Biochemist: How does a small protein grip a helical surface that mixes polar side chains with exposed proline and tyrosine rings? Whatever polar groups it covers give up water and need new partners.

Structural biologist: That is the problem posed by this winged helix-turn-helix transcriptional regulator from Eubacteriales. The structures and binding effects here are all computed, not measured.

Biochemist: The target sequence is MNSYNATLPVLKALCDETRLCILRLLSGGEKNGCEIHRAFCCTQPTISYHMKLLVDSGLVLCRREGCAAQYSLNTELWPSVEQLLDVLCTRTEATKEDQHE

The starting design, an 84-residue minibinder, is SLSRKEALREYRAVARETRYRIKNGENPAKAMNAAFDERPELPSDEFFDLQALAGKALIAFDKNPGMSKKEAIEIVDEFEAALN

Predicted complex (target, then binder):
């Protein structure tokens, strides 16, 4: 896996204020589409597209329950996203001489 | 509830009405929302794929509020073309 090719779609999906808010909502547990739509002032088609982008990126898991979709965070993805951000924002070990313990 | 054939027909009607309203000077997002307001059964999770296509257009309208009529109509045309 090239270092950025697998993560770039995830970063693109994160680059939207509404999608960040949806992810924060889902941190409180699995929710259906109605619960998500009720939390925002945008239209149902708009929410549906945001959910499509989040699911396609792997950030959100979707399981069908009858006619309703249930959405939850993909807990397996988050450590790799955190690791990427840490690498990009963290100085090399040669520059971490302040020694936090 | 609607069959998929009926839903497609209604979503195509949304596209046509949105285009008409944009040509008459309405804001593209308002035009599309007005077309949906006339069709209360249309947004539904049963046709999530069609609903998401409309959402893509609405988001595109919001991301470029200074968009020309030509650009807005192109977005409507792309939405309509994806309805299959």
């Amino acid at each position: 896996m090239n270092s950025y090719n697998a993560t770039l779609p995830v970063l693109k999906a994160l680059c939207d204020e509404t999608r960040l808010c949806i992810l924060r909502l889902l941190s409180g547990g699995e929710k259906n589409g109605c619960e998500i739509h009720r939390a925002f002032c945008c239209t149902q088609p708009t929410i549906s597209y945001h959910m499509k982008l989040l699911v396609d990126s792997g950030l959100v898991l979707c399981r069908r329950e009858g006619c309703a979709a249930q959405y939850s965070l993909n807990t397996e993805l988050w450590p790799s996203v955190e690791q990427l951000l840490d690498v990009l924002c963290t100085r090399t070990e040669a520059t971490k001489e302040d020694q936090h313990e | 509830s609607l069959s998929r054939k009926e839903a497609l027909r209604e979503y195509r009607a949304v596209a046509r009405e949105t285009r008409y309203r944009i040509k008459n000077g309405e804001n593209p997002a308002k035009a599309m929302n007005a077309a949906f307001d006339e069709r209360p059964e249309l947004p539904s999770d049963e046709f999530f794929d069609l609903q998401a296509l409309a959402g893509k257009a609405l988001i595109a309208f919001d991301k470029n509020p200074g968009m020309s009529k030509k650009e807005a109509i192109e977005i409507v045309d792309e939405f309509e073309a994806a309805l299959n």

Each design is compared with the incumbent, the best so far, and all substitutions are in the binder. What does Q51F do?

Structural biologist: Gln51, in the binder's third helix, lies against target Gln44, Pro45 and Ser48, hydrogen bonding to the serine. The design ranks far worse. No reliable complex emerges, probably because a bulky ring cannot fit or satisfy this polar spot.

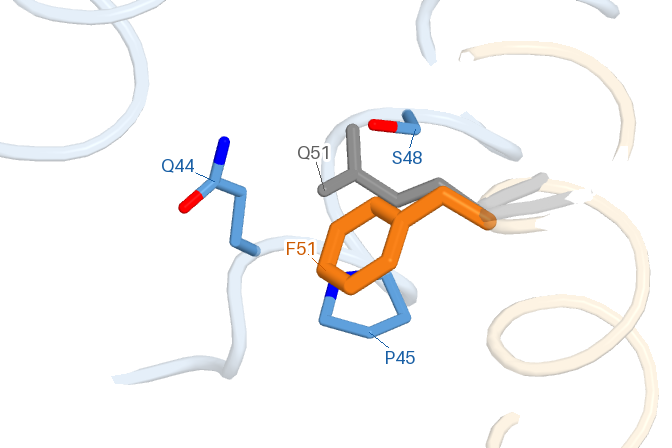
Q51F overlaid on the earlier pose, with the old side chain gray, the new one orange, and target Gln44, Pro45 and Ser48 blue. These views use one predicted model apiece and draw its polar contacts as dashes; the text counts only contacts that most of the models share.

Biochemist: And Q51D, replacing that same glutamine?

Structural biologist: It ranks better and becomes the incumbent. Asp51 hydrogen bonds to target Gln44, and binder Leu58 gains contact with target Pro45. A shorter polar side chain may let the helix settle closer.

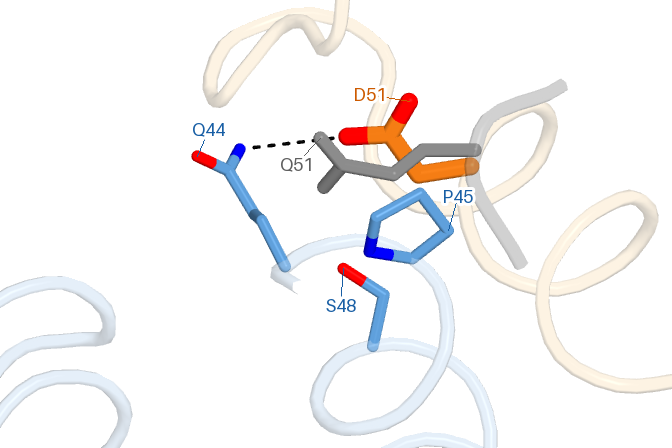
Q51D beside target Gln44, Pro45 and Ser48.

Biochemist: What about F36Y + S44H + D45Q + K56I?

Structural biologist: Binder Phe36, in the second helix, rests on target Pro45, and binder Lys56, in the third, on target Tyr49. In the binder loop between them, Ser44 grazes target Gln44 and Asp45 hydrogen bonds to it. The combination scores far below the incumbent. Its placement is uncertain, and no single substitution can be blamed.

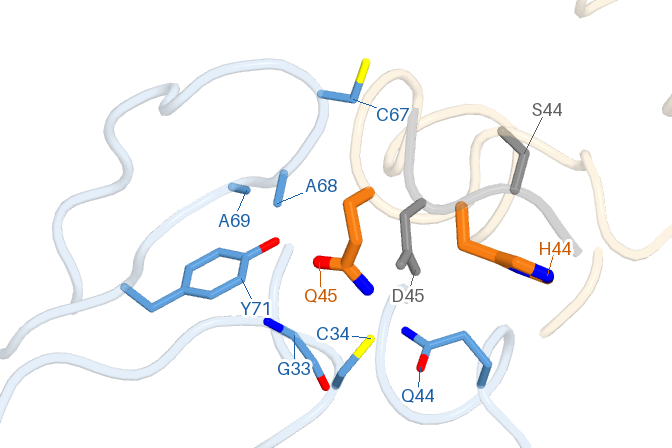
D45Q and S44H near target Cys34, Gln44 and Tyr71.

Biochemist: How does A52R fare?

Structural biologist: Ala52, on the binder's third helix, sits against target Ser48, Tyr49 and Lys52. Arginine is predicted to bind far worse, with no dependable pose. Crowding is plausible, perhaps compounded by positive charge near that lysine.

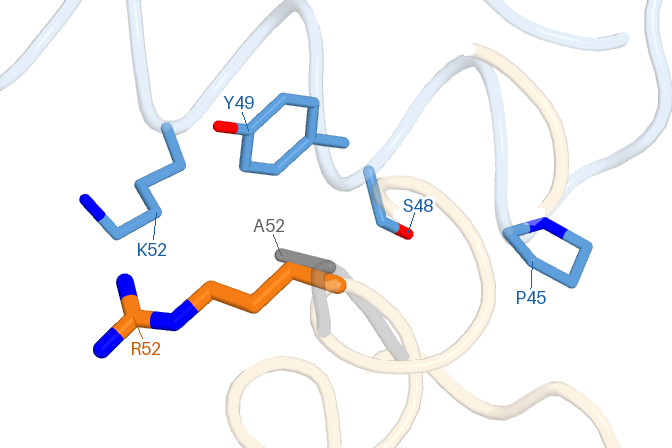
A52R facing target Ser48, Tyr49 and Lys52.

Biochemist: And G55V, a turn further along?

Structural biologist: Binder Gly55 only brushes target Pro45, Thr46 and Tyr49. Valine comes out far behind in the prediction, and the docking becomes uncertain. Glycine's lack of a side chain may be what lets the helices approach.

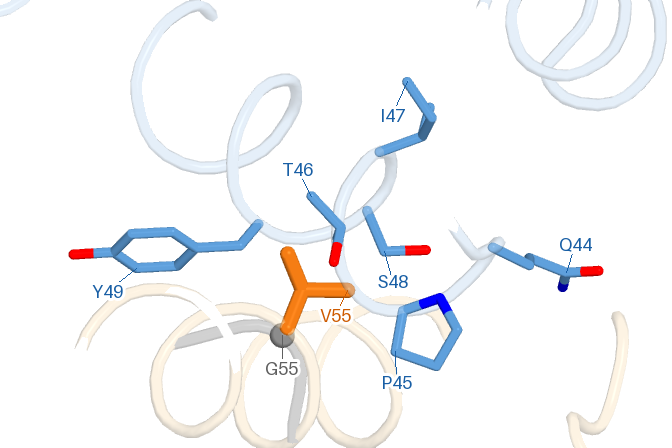
G55V overlaid on the earlier pose, near target Pro45, Thr46 and Tyr49.

Biochemist: What does A52M do to the alanine facing target Ser48, Tyr49 and Lys52?

Structural biologist: It ranks worse, again without a trustworthy complex. Methionine is neutral and flexible, so size seems the problem it shares with arginine.

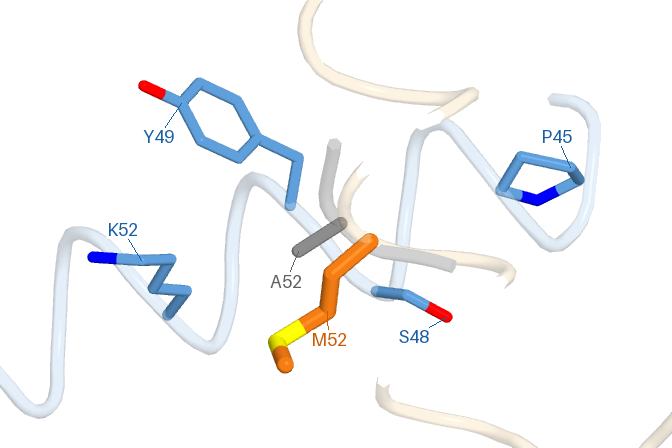
A52M facing target Ser48, Tyr49 and Lys52.

Biochemist: What about D45E, lengthening the loop aspartate that hydrogen bonds to target Gln44?

Structural biologist: It ranks about the same, so the incumbent stays. Glu45 skims target Gly33, Cys34, Ala68 and Ala69, and both it and binder Asp51 lose their bonds to Gln44. Those bonds appear dispensable in this setting.

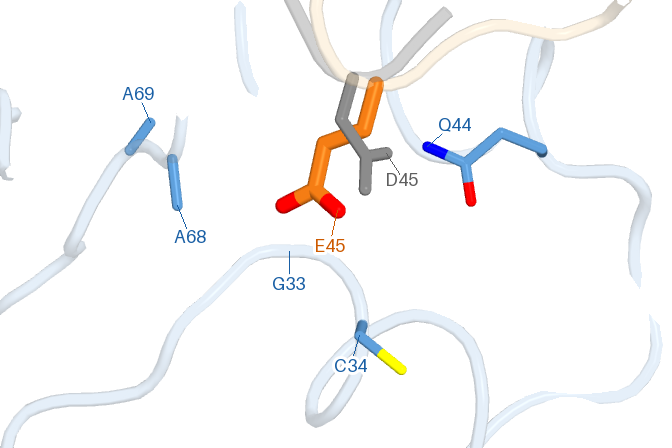
D45E among target Gly33, Cys34, Gln44, Ala68 and Ala69.

Biochemist: And F36I, where the binder's ring meets target Pro45?

Structural biologist: That scores below the incumbent. Ile36 hardly reaches the proline, and binder Asp51 loses its bond to target Gln44. An aromatic face probably covers proline better than a shorter, branched side chain.

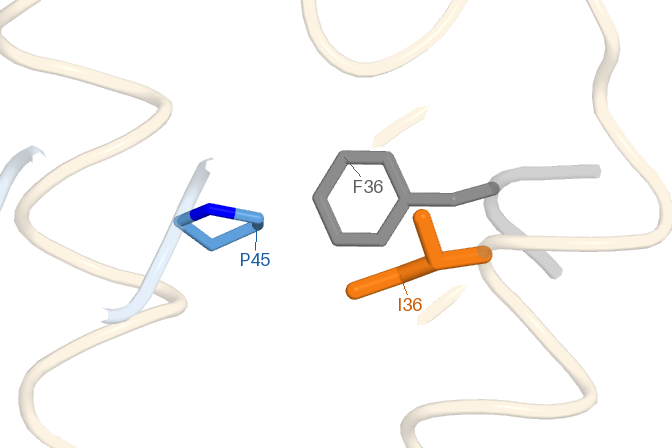
F36I beside target Pro45.

Biochemist: What if D45N removes the charge from that loop partner of target Gln44?

Structural biologist: The prediction is essentially level, and the aspartate stays. Asn45 keeps the hydrogen bond, suggesting that charge matters little here.

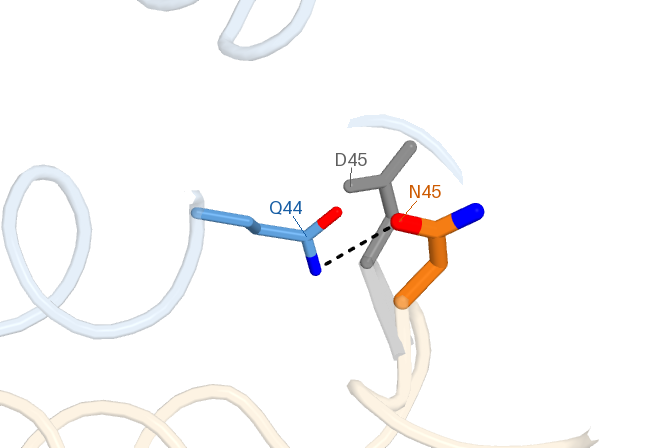
D45N beside target Gln44.

Biochemist: What happens with L58Y?

Structural biologist: Leu58, on the binder's third helix, touches target Pro45. Tyrosine comes out ahead in the prediction and is carried forward. It keeps the proline contact and reaches target Thr43, so the broader ring likely covers more surface.

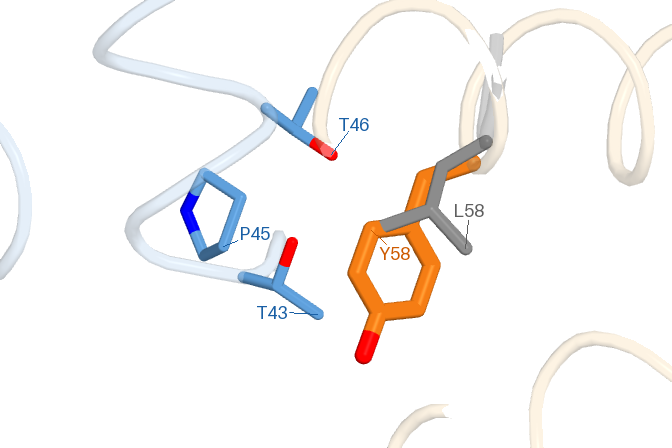
L58Y near target Thr43, Pro45 and Thr46.

Biochemist: And K23R?

Structural biologist: Lys23, in the binder's first helix, has no lasting contact with the target. The design ties, roughly, and is not kept. Arginine makes no lasting contact either, as expected for a conservative substitution away from the interface.

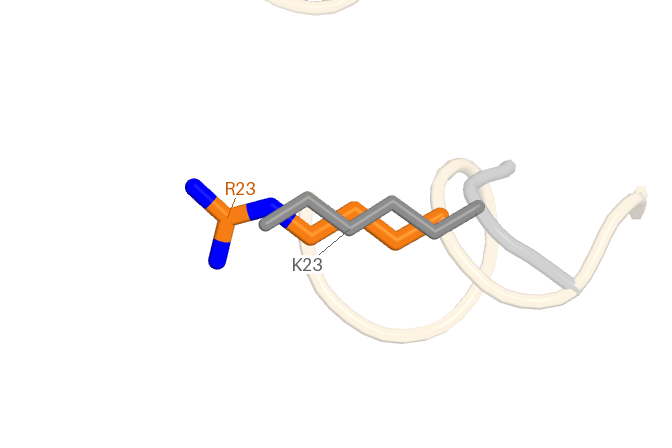
K23R, with no target residue close enough to draw.

Biochemist: How does Y58A fare, replacing the ring over target Thr43 and Pro45?

Structural biologist: It is predicted to bind far worse. Ala58 loses both contacts and merely grazes target Thr46. Having tyrosine above leucine, and alanine far below tyrosine, suggests that coverage matters here.

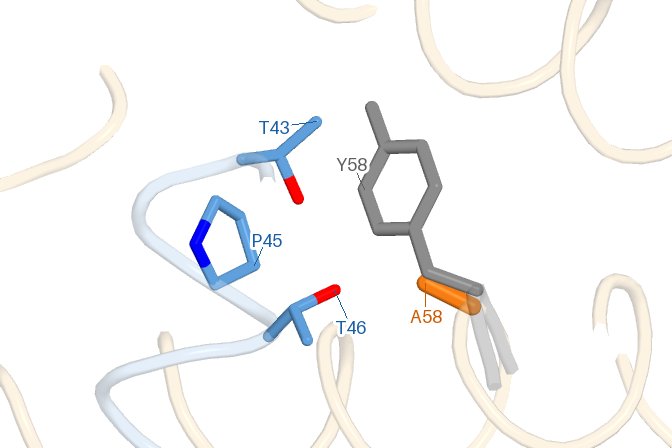
Y58A near target Thr43, Pro45 and Thr46.

Biochemist: What about F48M?

Structural biologist: In the incumbent, Phe48 of the binder loop leans on target Lys52. Methionine scores above it, giving a new incumbent. Met48 touches both target Ser48 and Lys52, perhaps because a flexible chain follows this surface better than a rigid ring.

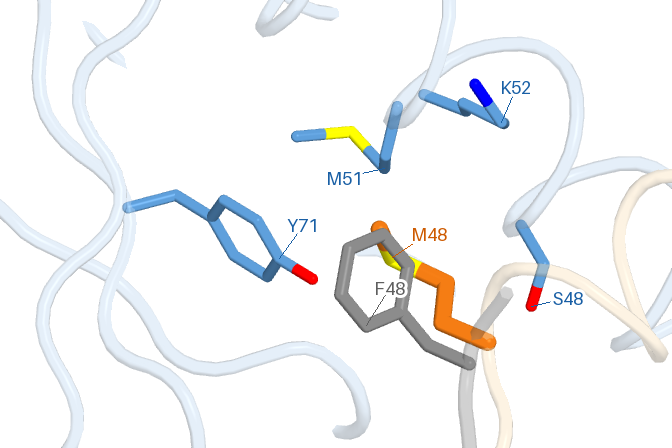
F48M near target Ser48, Met51, Lys52 and Tyr71.

Biochemist: And Y58A on this background, where the tyrosine still covers target Thr43 and Pro45?

Structural biologist: Again it ranks far worse, leaving only a glancing contact with target Thr46. The methionine apparently cannot compensate for the missing ring.

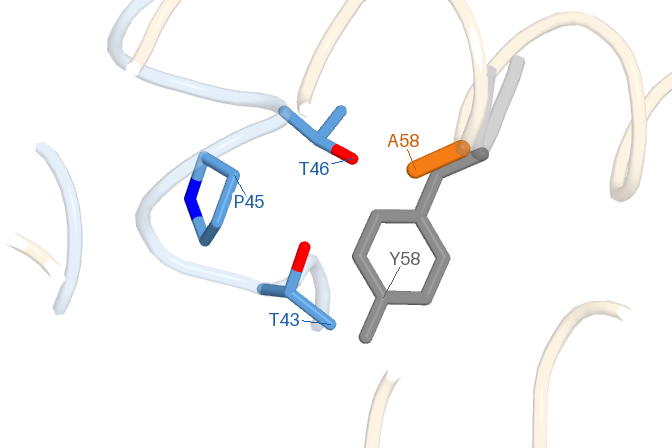
Y58A on the Met48 background, near target Thr43, Pro45 and Thr46.

Biochemist: What does A54K do?

Structural biologist: Ala54, in the binder's third helix, nestles against target Pro45. Lysine falls far behind in the prediction, with no convincing arrangement of the chains. A long, charged side chain probably cannot fit this close, nonpolar contact.

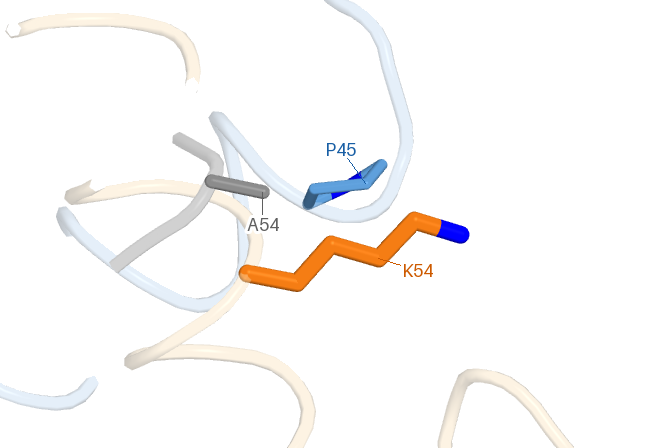
A54K beside target Pro45.

Biochemist: How about P43L + E46D + L50P + I59V?

Structural biologist: In the binder loop, Pro43 touches target Gln44 and Pro45, while Glu46 just brushes target Arg64. In the third helix, Leu50 has no persistent target contact, and Ile59 meets target Thr46 and Tyr49. The design ranks better, and all four substitutions are kept.

Asp46 forms a salt bridge with target Arg64, hydrogen bonds to the backbone of target Ala69, and uses its own backbone to bond to target Tyr71. Leu43 retains the Gln44 contact and Val59 the Tyr49 contact, while Pro50 stays off the target. Binder Ser44 gains a backbone hydrogen bond to target Gln44, and binder Phe47 gains target Gly33 and Ile47. Binder Met48 lets go of target Ser48, and binder Ala52 of target Tyr49. Better loop anchoring is a plausible reason, but no substitution can be credited alone.

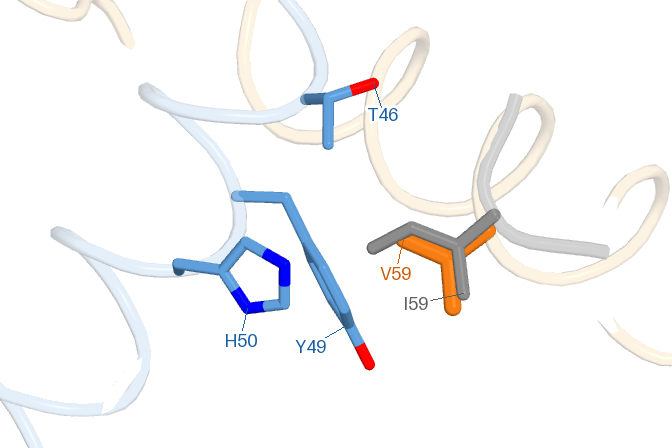
I59V near target Thr46, Tyr49 and His50.

Biochemist: And G55T, at the glycine skimming target Pro45, Thr46 and Tyr49?

Structural biologist: It scores far below the incumbent and yields no reliable pose. Threonine is polar but branched like valine, so both results point to lack of room.

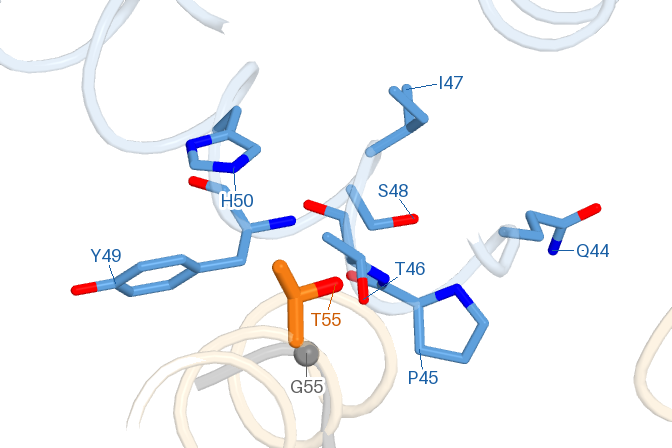
G55T overlaid on the earlier pose, near target Pro45, Thr46 and Tyr49.

Biochemist: What about F36Y + L43F + F47A + K56R?

Structural biologist: Binder Phe36, Leu43 and Lys56 touch target Pro45, Gln44 and Tyr49, respectively. Phe47, in the binder loop, spreads across target Gly33, Gln44, Ile47, Ser48, Met51 and Tyr71. This design is predicted to bind far worse, and its placement is unresolved. Losing that ring could well be costly, though the effects cannot be separated. F36Y occurs in both unfavorable combinations, but never alone.

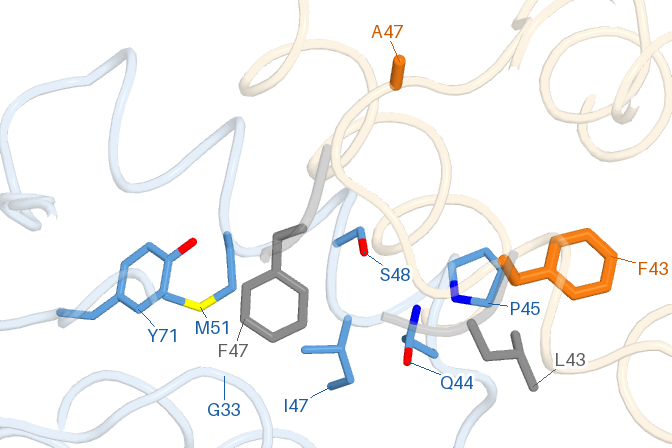
F47A and L43F overlaid on the earlier pose, near target Gly33, Gln44, Ile47, Met51 and Tyr71.

Biochemist: Which design is best overall?

Structural biologist: The one carrying P43L + E46D + F48M + L50P + Q51D + L58Y + I59V. It ranks far better than the start, with a confidently predicted interface.

Its sequence is SLSRKEALREYRAVARETRYRIKNGENPAKAMNAAFDERPELLSDDFMDPDALAGKAYVAFDKNPGMSKKEAIEIVDEFEAALN

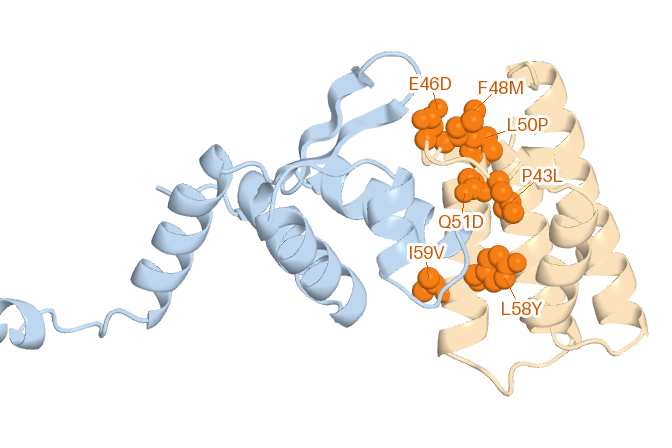
The final complex, with the target pale blue, the binder pale orange, and side chains that differ from the start as orange spheres.

Biochemist: So what does this target want from a binder?

Structural biologist: The predictions favor surrounding target Pro45 with aromatic rings at binder positions 36 and 58 and a small alanine at 54. They favor short, polar Asp51, which in the final model hydrogen bonds to target Gln44 and Ser48. Binder Lys56 and Val59 flank target Tyr49, and binder Asp49 pairs with target Lys52, though none is tested alone.

In the binder loop, the favored design has Phe47 covering the patch around target Ile47 and Met51, and Asp46 pairing with target Arg64, again without isolated tests. Methionine is preferred to phenylalanine at 48, although its Ser48 contact does not persist, and position 45 tolerates aspartate, glutamate or asparagine.

The predictions argue against a bulky ring at binder position 51, shrinking 36 or 58, and enlarging Ala52, Ala54 or Gly55. They favor a helix that stays small where it meets the target most closely, with larger side chains around that contact.